The binder covered a largely hydrophobic surface on bacterial UTP--glucose-1-phosphate uridylyltransferase, formed by helices near the C-terminus together with a loop and helical patches from earlier in the chain. The starting design was a 79-residue helical minibinder. All structures and binding effects described here were computed, not measured.

Target sequence: MSVKKAVIAVAGYGTRFLPATKAVPKEMLSVVNKPIVQHLVEEAVQSGIEDIILVTRSGSQAISDHFDSSRELEVHLEAQGKMDYCKIVQDIPKLASFAFVRQARHLPYGNGTPLLAARSFINPDEPIAFMFGDDLVLSETPCLKQLIDVYEKHQPAAVVAFQDVPREEVCHYGSPRMKPNTDPPEIEMIIEKPKPEEAPSTLAQLGRFILTPRVIDILETMGPRTGGELYLTDAIDILCKEHRVIAHTIEGHWHTTGDPLRYLITNVEYAVRDPDVGPGFVSYLKERFG

Starting binder: SLRDDLREILEDQFGLDVDSDDFGFDGMDDFDAFVSAQWAFAVAFQASPSPEDFFNDPQPFRVFEVWADMTFDLLEELS

Predicted starting complex, target first:
Amino acid sequence: MSVKKAVIAVAGYGTRFLPATKAVPKEMLSVVNKPIVQHLVEEAVQSGIEDIILVTRSGSQAISDHFDSSRELEVHLEAQGKMDYCKIVQDIPKLASFAFVRQARHLPYGNGTPLLAARSFINPDEPIAFMFGDDLVLSETPCLKQLIDVYEKHQPAAVVAFQDVPREEVCHYGSPRMKPNTDPPEIEMIIEKPKPEEAPSTLAQLGRFILTPRVIDILETMGPRTGGELYLTDAIDILCKEHRVIAHTIEGHWHTTGDPLRYLITNVEYAVRDPDVGPGFVSYLKERFG
Amino acid sequence: SLRDDLREILEDQFGLDVDSDDFGFDGMDDFDAFVSAQWAFAVAFQASPSPEDFFNDPQPFRVFEVWADMTFDLLEELS
Repeated sequence: MSVKKAVIAVAGYGTRFLPATKAVPKEMLSVVNKPIVQHLVEEAVQSGIEDIILVTRSGSQAISDHFDSSRELEVHLEAQGKMDYCKIVQDIPKLASFAFVRQARHLPYGNGTPLLAARSFINPDEPIAFMFGDDLVLSETPCLKQLIDVYEKHQPAAVVAFQDVPREEVCHYGSPRMKPNTDPPEIEMIIEKPKPEEAPSTLAQLGRFILTPRVIDILETMGPRTGGELYLTDAIDILCKEHRVIAHTIEGHWHTTGDPLRYLITNVEYAVRDPDVGPGFVSYLKERFG
Repeated sequence: SLRDDLREILEDQFGLDVDSDDFGFDGMDDFDAFVSAQWAFAVAFQASPSPEDFFNDPQPFRVFEVWADMTFDLLEELS
């Protein structure tokens, strides 16, 4: 079965970015000249996704408005003869078929929760792509496309993306141990935020997944950790004991936007590599700093 | 200052009332001011007929300069 539907988790408050994110979701902050969420949507579309469910936080319309038609703005731009801008505005809603689902406030906190919120819009045997709202991947082949290709070739119960990180950083992420003698590698177990000395590997889970609906059943049954969050990693740990779960080490560079420093670094990395902005940006940096 | 240059850009190039209660430019911290600069850069870049025209036109190029300088000031502050 082909993967044509994606769920994108954009329901977080971005508290590390306060006060900037008081009124605006973190995923509406731009990297170079486009919102983070648009970079994610474009990666999904470039990977063959046709239907996108954006799981948003209650009380915010910024993301849904961004992907909605803006007829008033279109008329204004047409009246001024700015047809190139009018087309840019018109094309955003046409990127994919969009659904917007608010993450209900009574649901547990956690990165697995957006899948519960979207459950009713996922067919019983339909594989889906799942993306975290604060992870960007800079790559020649879109990251999600890499995972979809693995899924289509091997038909596992899930494909999970990883990148090798310094061992002292593994404590921020899910980290797996692989089954011996599997090619492509299959997950034996995975631990969310292990202590560095307890980490099973130096691979860190990033926010790209191909998931079968069984993972959502597991999330519903297991519930959040005592006093904690509902982690997708914990559901994957259960899943990999029942079925094959393939680990894919990405070809590309994972650039998180999870805190202000890393967000600024990501902006620089994207700017220098942007075909339109990069040459001017690099020239300015050499003159200013070099 | 970069903050003074940004105010000038927002007022003169974009026609914004930066002192309005809805905007409150003087009350912004450095990161909020940077977000405003990034918005101005994105708009000015898309308004230019081409990247070459953008980087050769002093007015939109000044927006880029302010954005780039604020980016590196914040990186140094946060690093």

Binder helix 2 ran from target F17 and A20 along the loop L29 to N33 and on to Y85. Helix 3 met target D276, V277 and G280, while helix 4 lay against the target helices spanning P260 to F289. Each variant was built on the best design so far, called the parent, and compared with it.

## Variant 1: A42->T and F61->L

In the starting binder, A42 in helix 2 rested against target N33, and F61 in helix 4 only grazed target Y284. The variant ranked worse and was set aside. It could not be placed reliably on the target. A beta-branched threonine may have fitted poorly beside the loop, or losing the phenylalanine may have disturbed the binder's own packing.

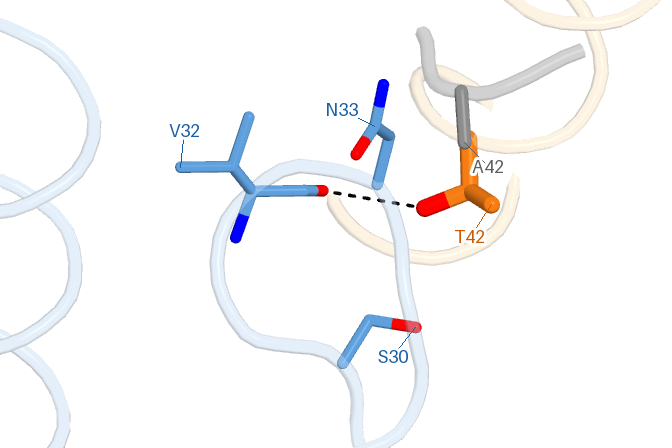
A42->T beside target S30, V32 and N33, with the old side chain in gray, the new one in orange and target residues in blue. Only one of the repeated predictions is pictured each time, with dashes for its possible hydrogen bonds; the text counts only contacts that most of the models share.

## Variant 2: V43->Q and A68->V

Binder V43 in helix 2 made marginal contact with target Y85, and A68 in helix 4 lay against target Y284. Predicted affinity rose sharply, and this variant became the parent.

V68 reached target F281 as well as Y284, whereas Q43 had no consistent partner. Elsewhere, binder F34 gained contact with target Y263, and the backbone at binder F45 and S48 hydrogen-bonded to target Y85, which no longer packed against binder A47. Valine plausibly filled a space beside the aromatic rings that alanine had left open, although neither substitution was tested alone.

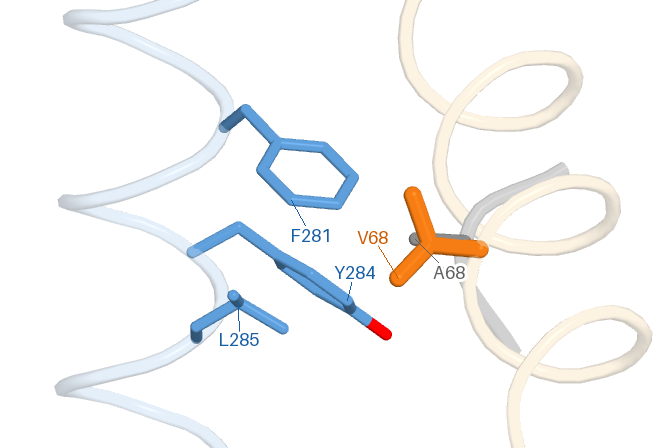
A68->V with target F281, Y284 and L285.

## Variant 3: V68->L and S79->D

The parent's V68 sat against target F281 and Y284, and its terminal S79 brushed target L261. The calculation strongly disfavored the pair, so the parent was kept. No dependable binding geometry emerged. Leucine may have been too long for the space that valine occupied, and aspartate brought extra charge near a nonpolar patch.

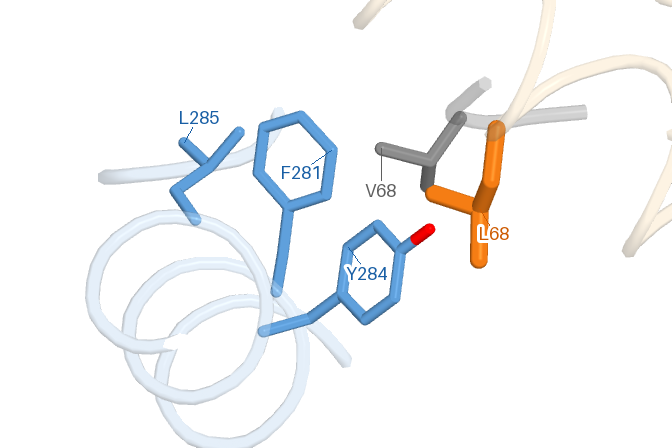
V68->L with target F281, Y284 and L285.

## Variant 4: F55->H and L75->F

Binder F55 in helix 3 covered target V277 and G280, while L75 in helix 4 touched target L264 and I265. Predicted affinity fell steeply, and neither change was retained. With the new contacts unresolved, the explanation remained an inference: histidine offered a smaller, more polar ring to a hydrophobic spot, and phenylalanine may have crowded the target helix.

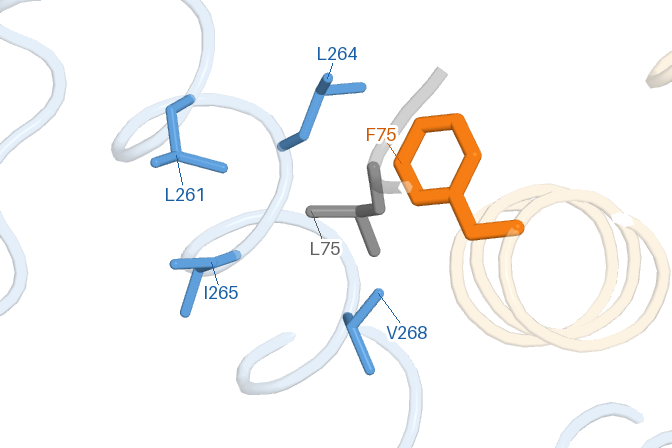
L75->F overlaid on the parent's pose, with target L261, L264, I265 and V268.

## Variant 5: E65->M and D69->M

Both of these helix 4 acids touched target Y284. D69 also hydrogen-bonded to that tyrosine and formed a salt bridge with target R288. The substitutions were predicted to destabilize the complex greatly and were dropped. The modelled placement was uncertain, but methionine cannot reproduce the charge pairing or strong hydrogen bonding of a carboxylate. Added hydrophobic surface was probably a poor exchange for those interactions.

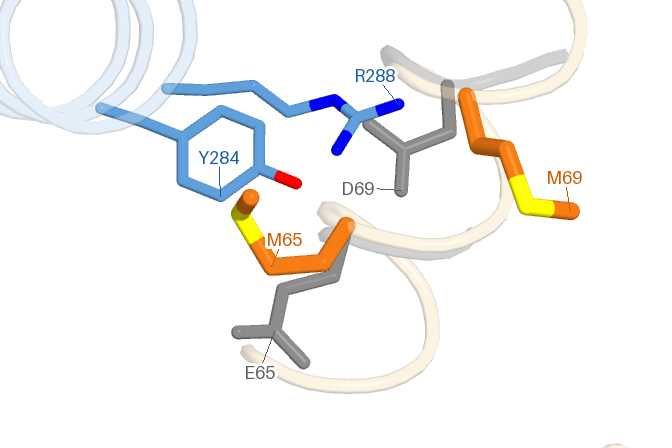
E65->M and D69->M overlaid on the parent's pose, with target Y284 and R288.

## Variant 6: F31->L and V35->A

In binder helix 2, F31 nestled among target F17, A20, P260 and Y263, and V35 lightly touched target A20 and L29. This variant ranked far worse, leaving the parent in place. It gave no trustworthy complex to inspect. Both substitutions removed nonpolar volume, and leucine may have been unable to replace a broad ring between the target's aromatic side chains.

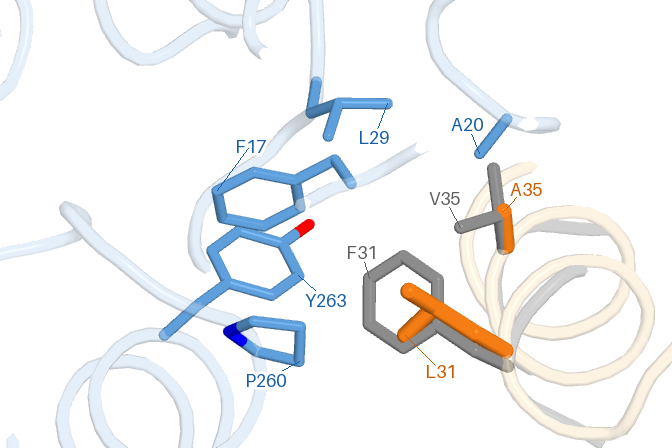
F31->L and V35->A overlaid on the parent's pose, with target F17, A20, L29, P260 and Y263.

## Variant 7: A47->G and N56->S

The backbone of binder A47 in helix 2 hydrogen-bonded to target K82, while N56 in helix 3 had no lasting contact with the target. Predicted affinity decreased markedly, and the variant was discarded. Its position was poorly defined, and the parent's contacts did not explain the result, since glycine keeps the same backbone groups. Glycine's flexibility may instead have loosened the helix.

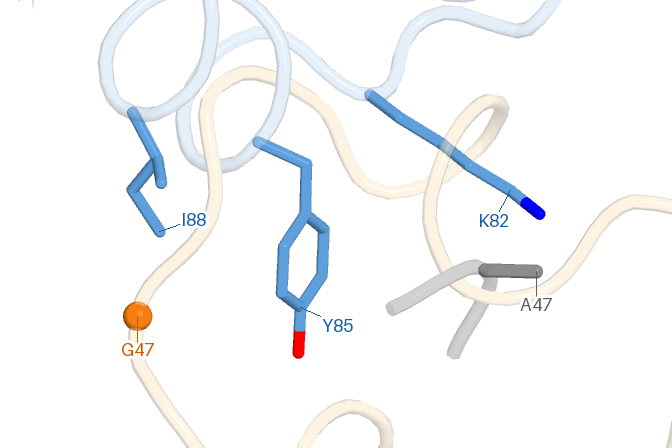
A47->G overlaid on the parent's pose, with target K82, Y85 and I88.

## Variant 8: F41->I and V68->L

Binder F41 in helix 2 bridged target V32 and V277, and V68 contacted target F281 and Y284. The combination was heavily disfavored by the calculation and was not carried forward. New contacts could not be assigned. Isoleucine may have lacked the reach to span the target valines. V68->L had also appeared in variant 3, which cast suspicion on leucine there without isolating its effect.

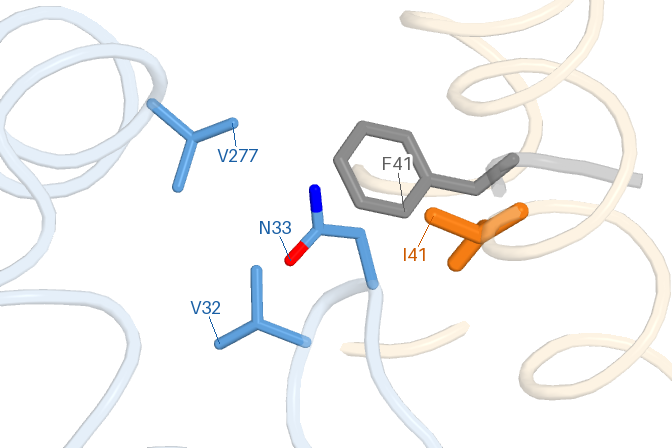
F41->I with target V32, N33 and V277.

## Variant 9: T71->L and L78->Y

Along binder helix 4, T71 only skimmed target L264 and V268, and L78 leaned on target P260 and L261. Predicted affinity increased, and the variant became the parent, with Q43 and V68 still in place.

L71 packed among target L264, N267, V268 and F281. Y78 kept the leucine's partners and extended to target L264. Binder W67 gained contact with target V32, although binder F34 lost target Y263 and the backbone hydrogen bonds from F45 and S48 to target Y85 disappeared. Replacing a small polar residue with leucine probably filled a mostly hydrophobic hollow, but the broader tyrosine may also have contributed.

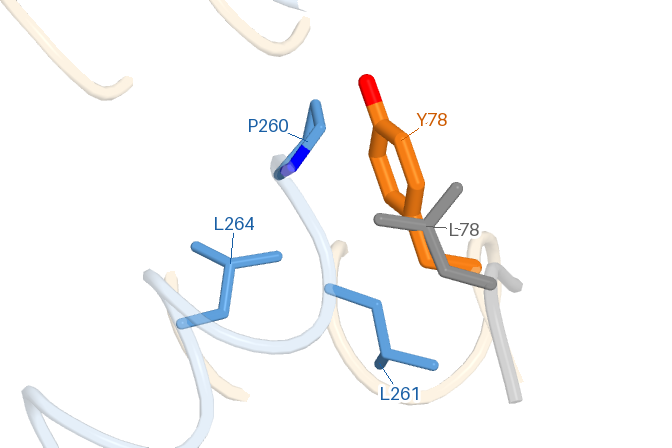
L78->Y with target P260, L261 and L264.

## Variant 10: F41->Y and F55->H

The two binder phenylalanines shared target V277, with F41 also touching V32 and F55 touching G280. Against the new parent, this variant ranked far worse and was rejected. The calculation did not settle on a credible arrangement. Both changes put polar atoms near target valines, where shedding water would probably be costly. Variant 4, which also carried F55->H, fitted that reading.

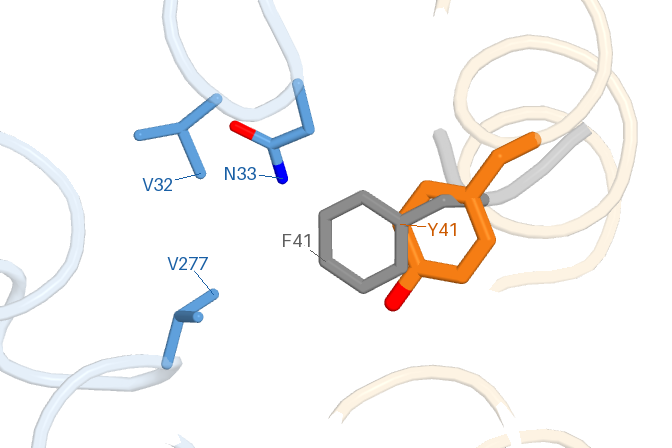
F41->Y overlaid on the parent's pose, with target V32, N33 and V277.

## Variant 11: D32->M and L71->F

Binder D32 in helix 2 touched target A20, and L71 occupied the hollow lined by target L264, N267, V268 and F281. A large fall in predicted affinity followed, so the parent stood. No reliable interface was obtained. A rigid phenyl ring may have overfilled a site that accommodated leucine, and removing an aspartate near the start of helix 2 could have carried its own cost.

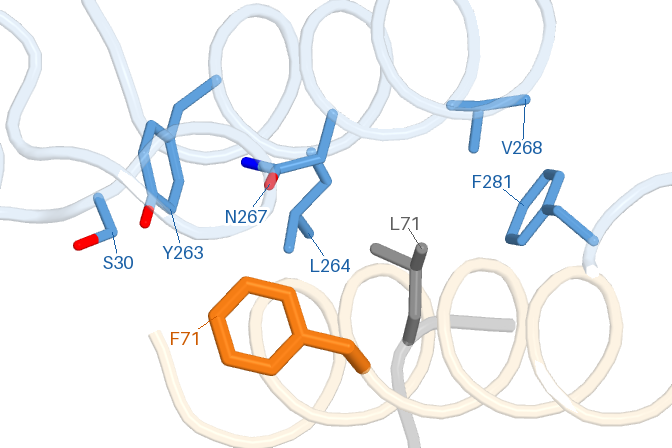
L71->F overlaid on the parent's pose, with target S30, Y263, L264, N267, V268 and F281.

## Variant 12: Q43->K and F45->N

In this parent's helix 2, Q43 made a backbone hydrogen bond to target Y85, and F45 lay over target D276 and V277. The pair was predicted to destabilize the complex severely and was not kept. How the variant would sit remained unclear. Lysine could in principle preserve a backbone bond, so loss of the ring over V277 seemed the likelier cause, though the added charge could not be excluded.

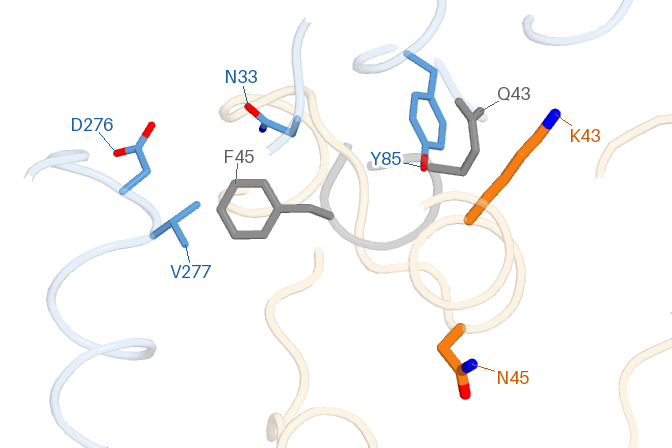
Q43->K and F45->N overlaid on the parent's pose, with target N33, Y85, D276 and V277.

## Variant 13: A42->I and Q46->F

Also in binder helix 2, A42 adjoined target N33, and Q46 rested on target I88. The calculation disfavored these substitutions by a wide margin, and the parent was unchanged. The model was too uncertain to show new contacts. Together with A42->T in variant 1, the result suggested little room for branching beside N33, although each variant carried a second change, here a bulky ring.

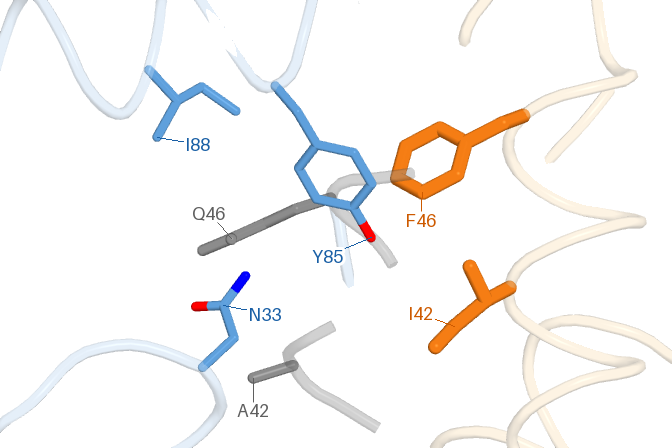
A42->I and Q46->F overlaid on the parent's pose, with target N33, Y85 and I88.

## Variant 14: A47->M and P51->Y

Binder A47 lay against target Y85 in this parent, and P51 in helix 3 met target D276. Predicted affinity decreased greatly, and both substitutions were abandoned. No well-defined complex was predicted. The larger side chains may have held the binder away from the target, and replacing proline could have altered the geometry of helix 3.

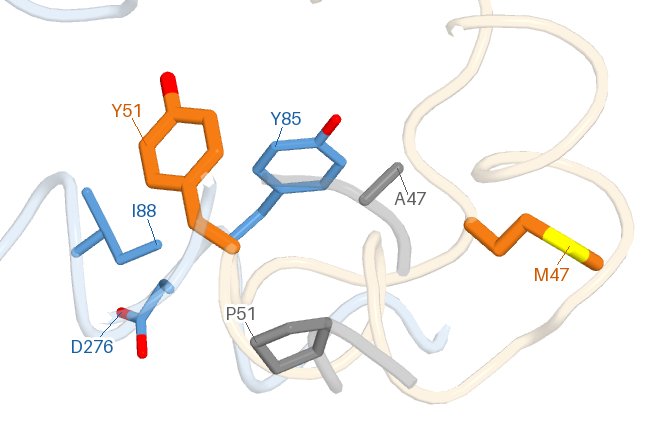
A47->M and P51->Y overlaid on the parent's pose, with target Y85, I88 and D276.

## Variant 15: F45->I and Y78->I

Binder F45 covered target D276 and V277, while Y78 spread across target P260, L261 and L264. The double isoleucine variant ranked far worse and was not adopted. Its contacts could not be read with confidence. Since both asparagine and isoleucine at position 45 had accompanied large losses, the ring's shape may have mattered beyond its hydrophobicity. Shortening the side chain at 78 could also have contributed.

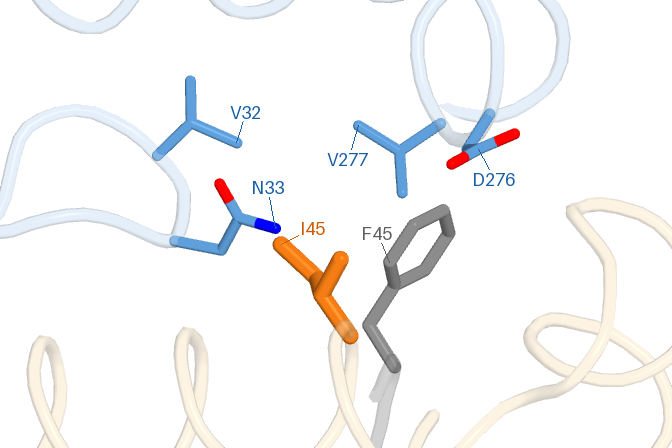
F45->I with target V32, N33, D276 and V277.

## Final design

The best design was variant 9, which carried V43->Q, A68->V, T71->L and L78->Y. It ranked far better than the starting binder, and its interface was predicted with confidence.

Final binder: SLRDDLREILEDQFGLDVDSDDFGFDGMDDFDAFVSAQWAFAQAFQASPSPEDFFNDPQPFRVFEVWVDMLFDLLEEYS

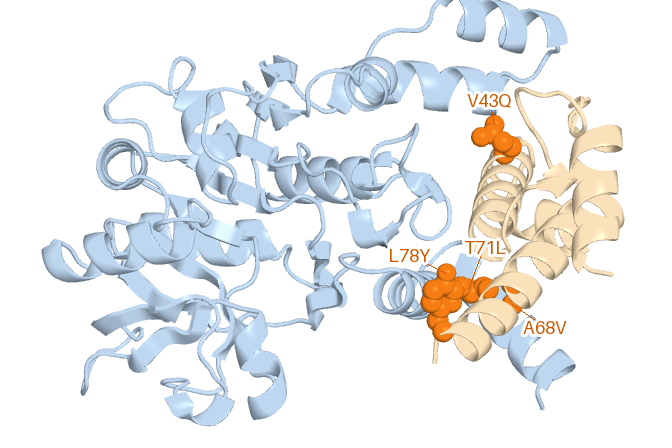
The whole final complex, with the target in pale blue, the binder in pale orange and side chains that differ from the start as orange spheres.

## What the predictions favored

The predictions favored closely fitted nonpolar side chains along binder helix 4: valine at 68 against target F281 and Y284, leucine at 71 beside target L264 and V268, and the tyrosine ring at 78 over target P260, L261 and L264. Extra bulk was not generally useful, as variants with leucine at 68 or phenylalanine at 71 or 75 ranked far worse.

In helices 2 and 3, they favored keeping phenylalanine at 31, facing target F17 and Y263, and at 41, 45 and 55, around target V277. Among polar contacts, they favored keeping binder D69 paired with target Y284 and R288. In the final model, binder Q38 hydrogen-bonded to the target loop's backbone, Y263 and N267, and binder F64, W67 and F72 gathered around target F281, but these positions were never varied.

The changes to avoid, as computed, were smaller or more polar replacements for the interface phenylalanines, branching at 42, glycine or methionine at 47, a large ring at 51, and methionines in place of the acids at 65 and 69. Because substitutions always came in pairs, each single-position preference remained an inference.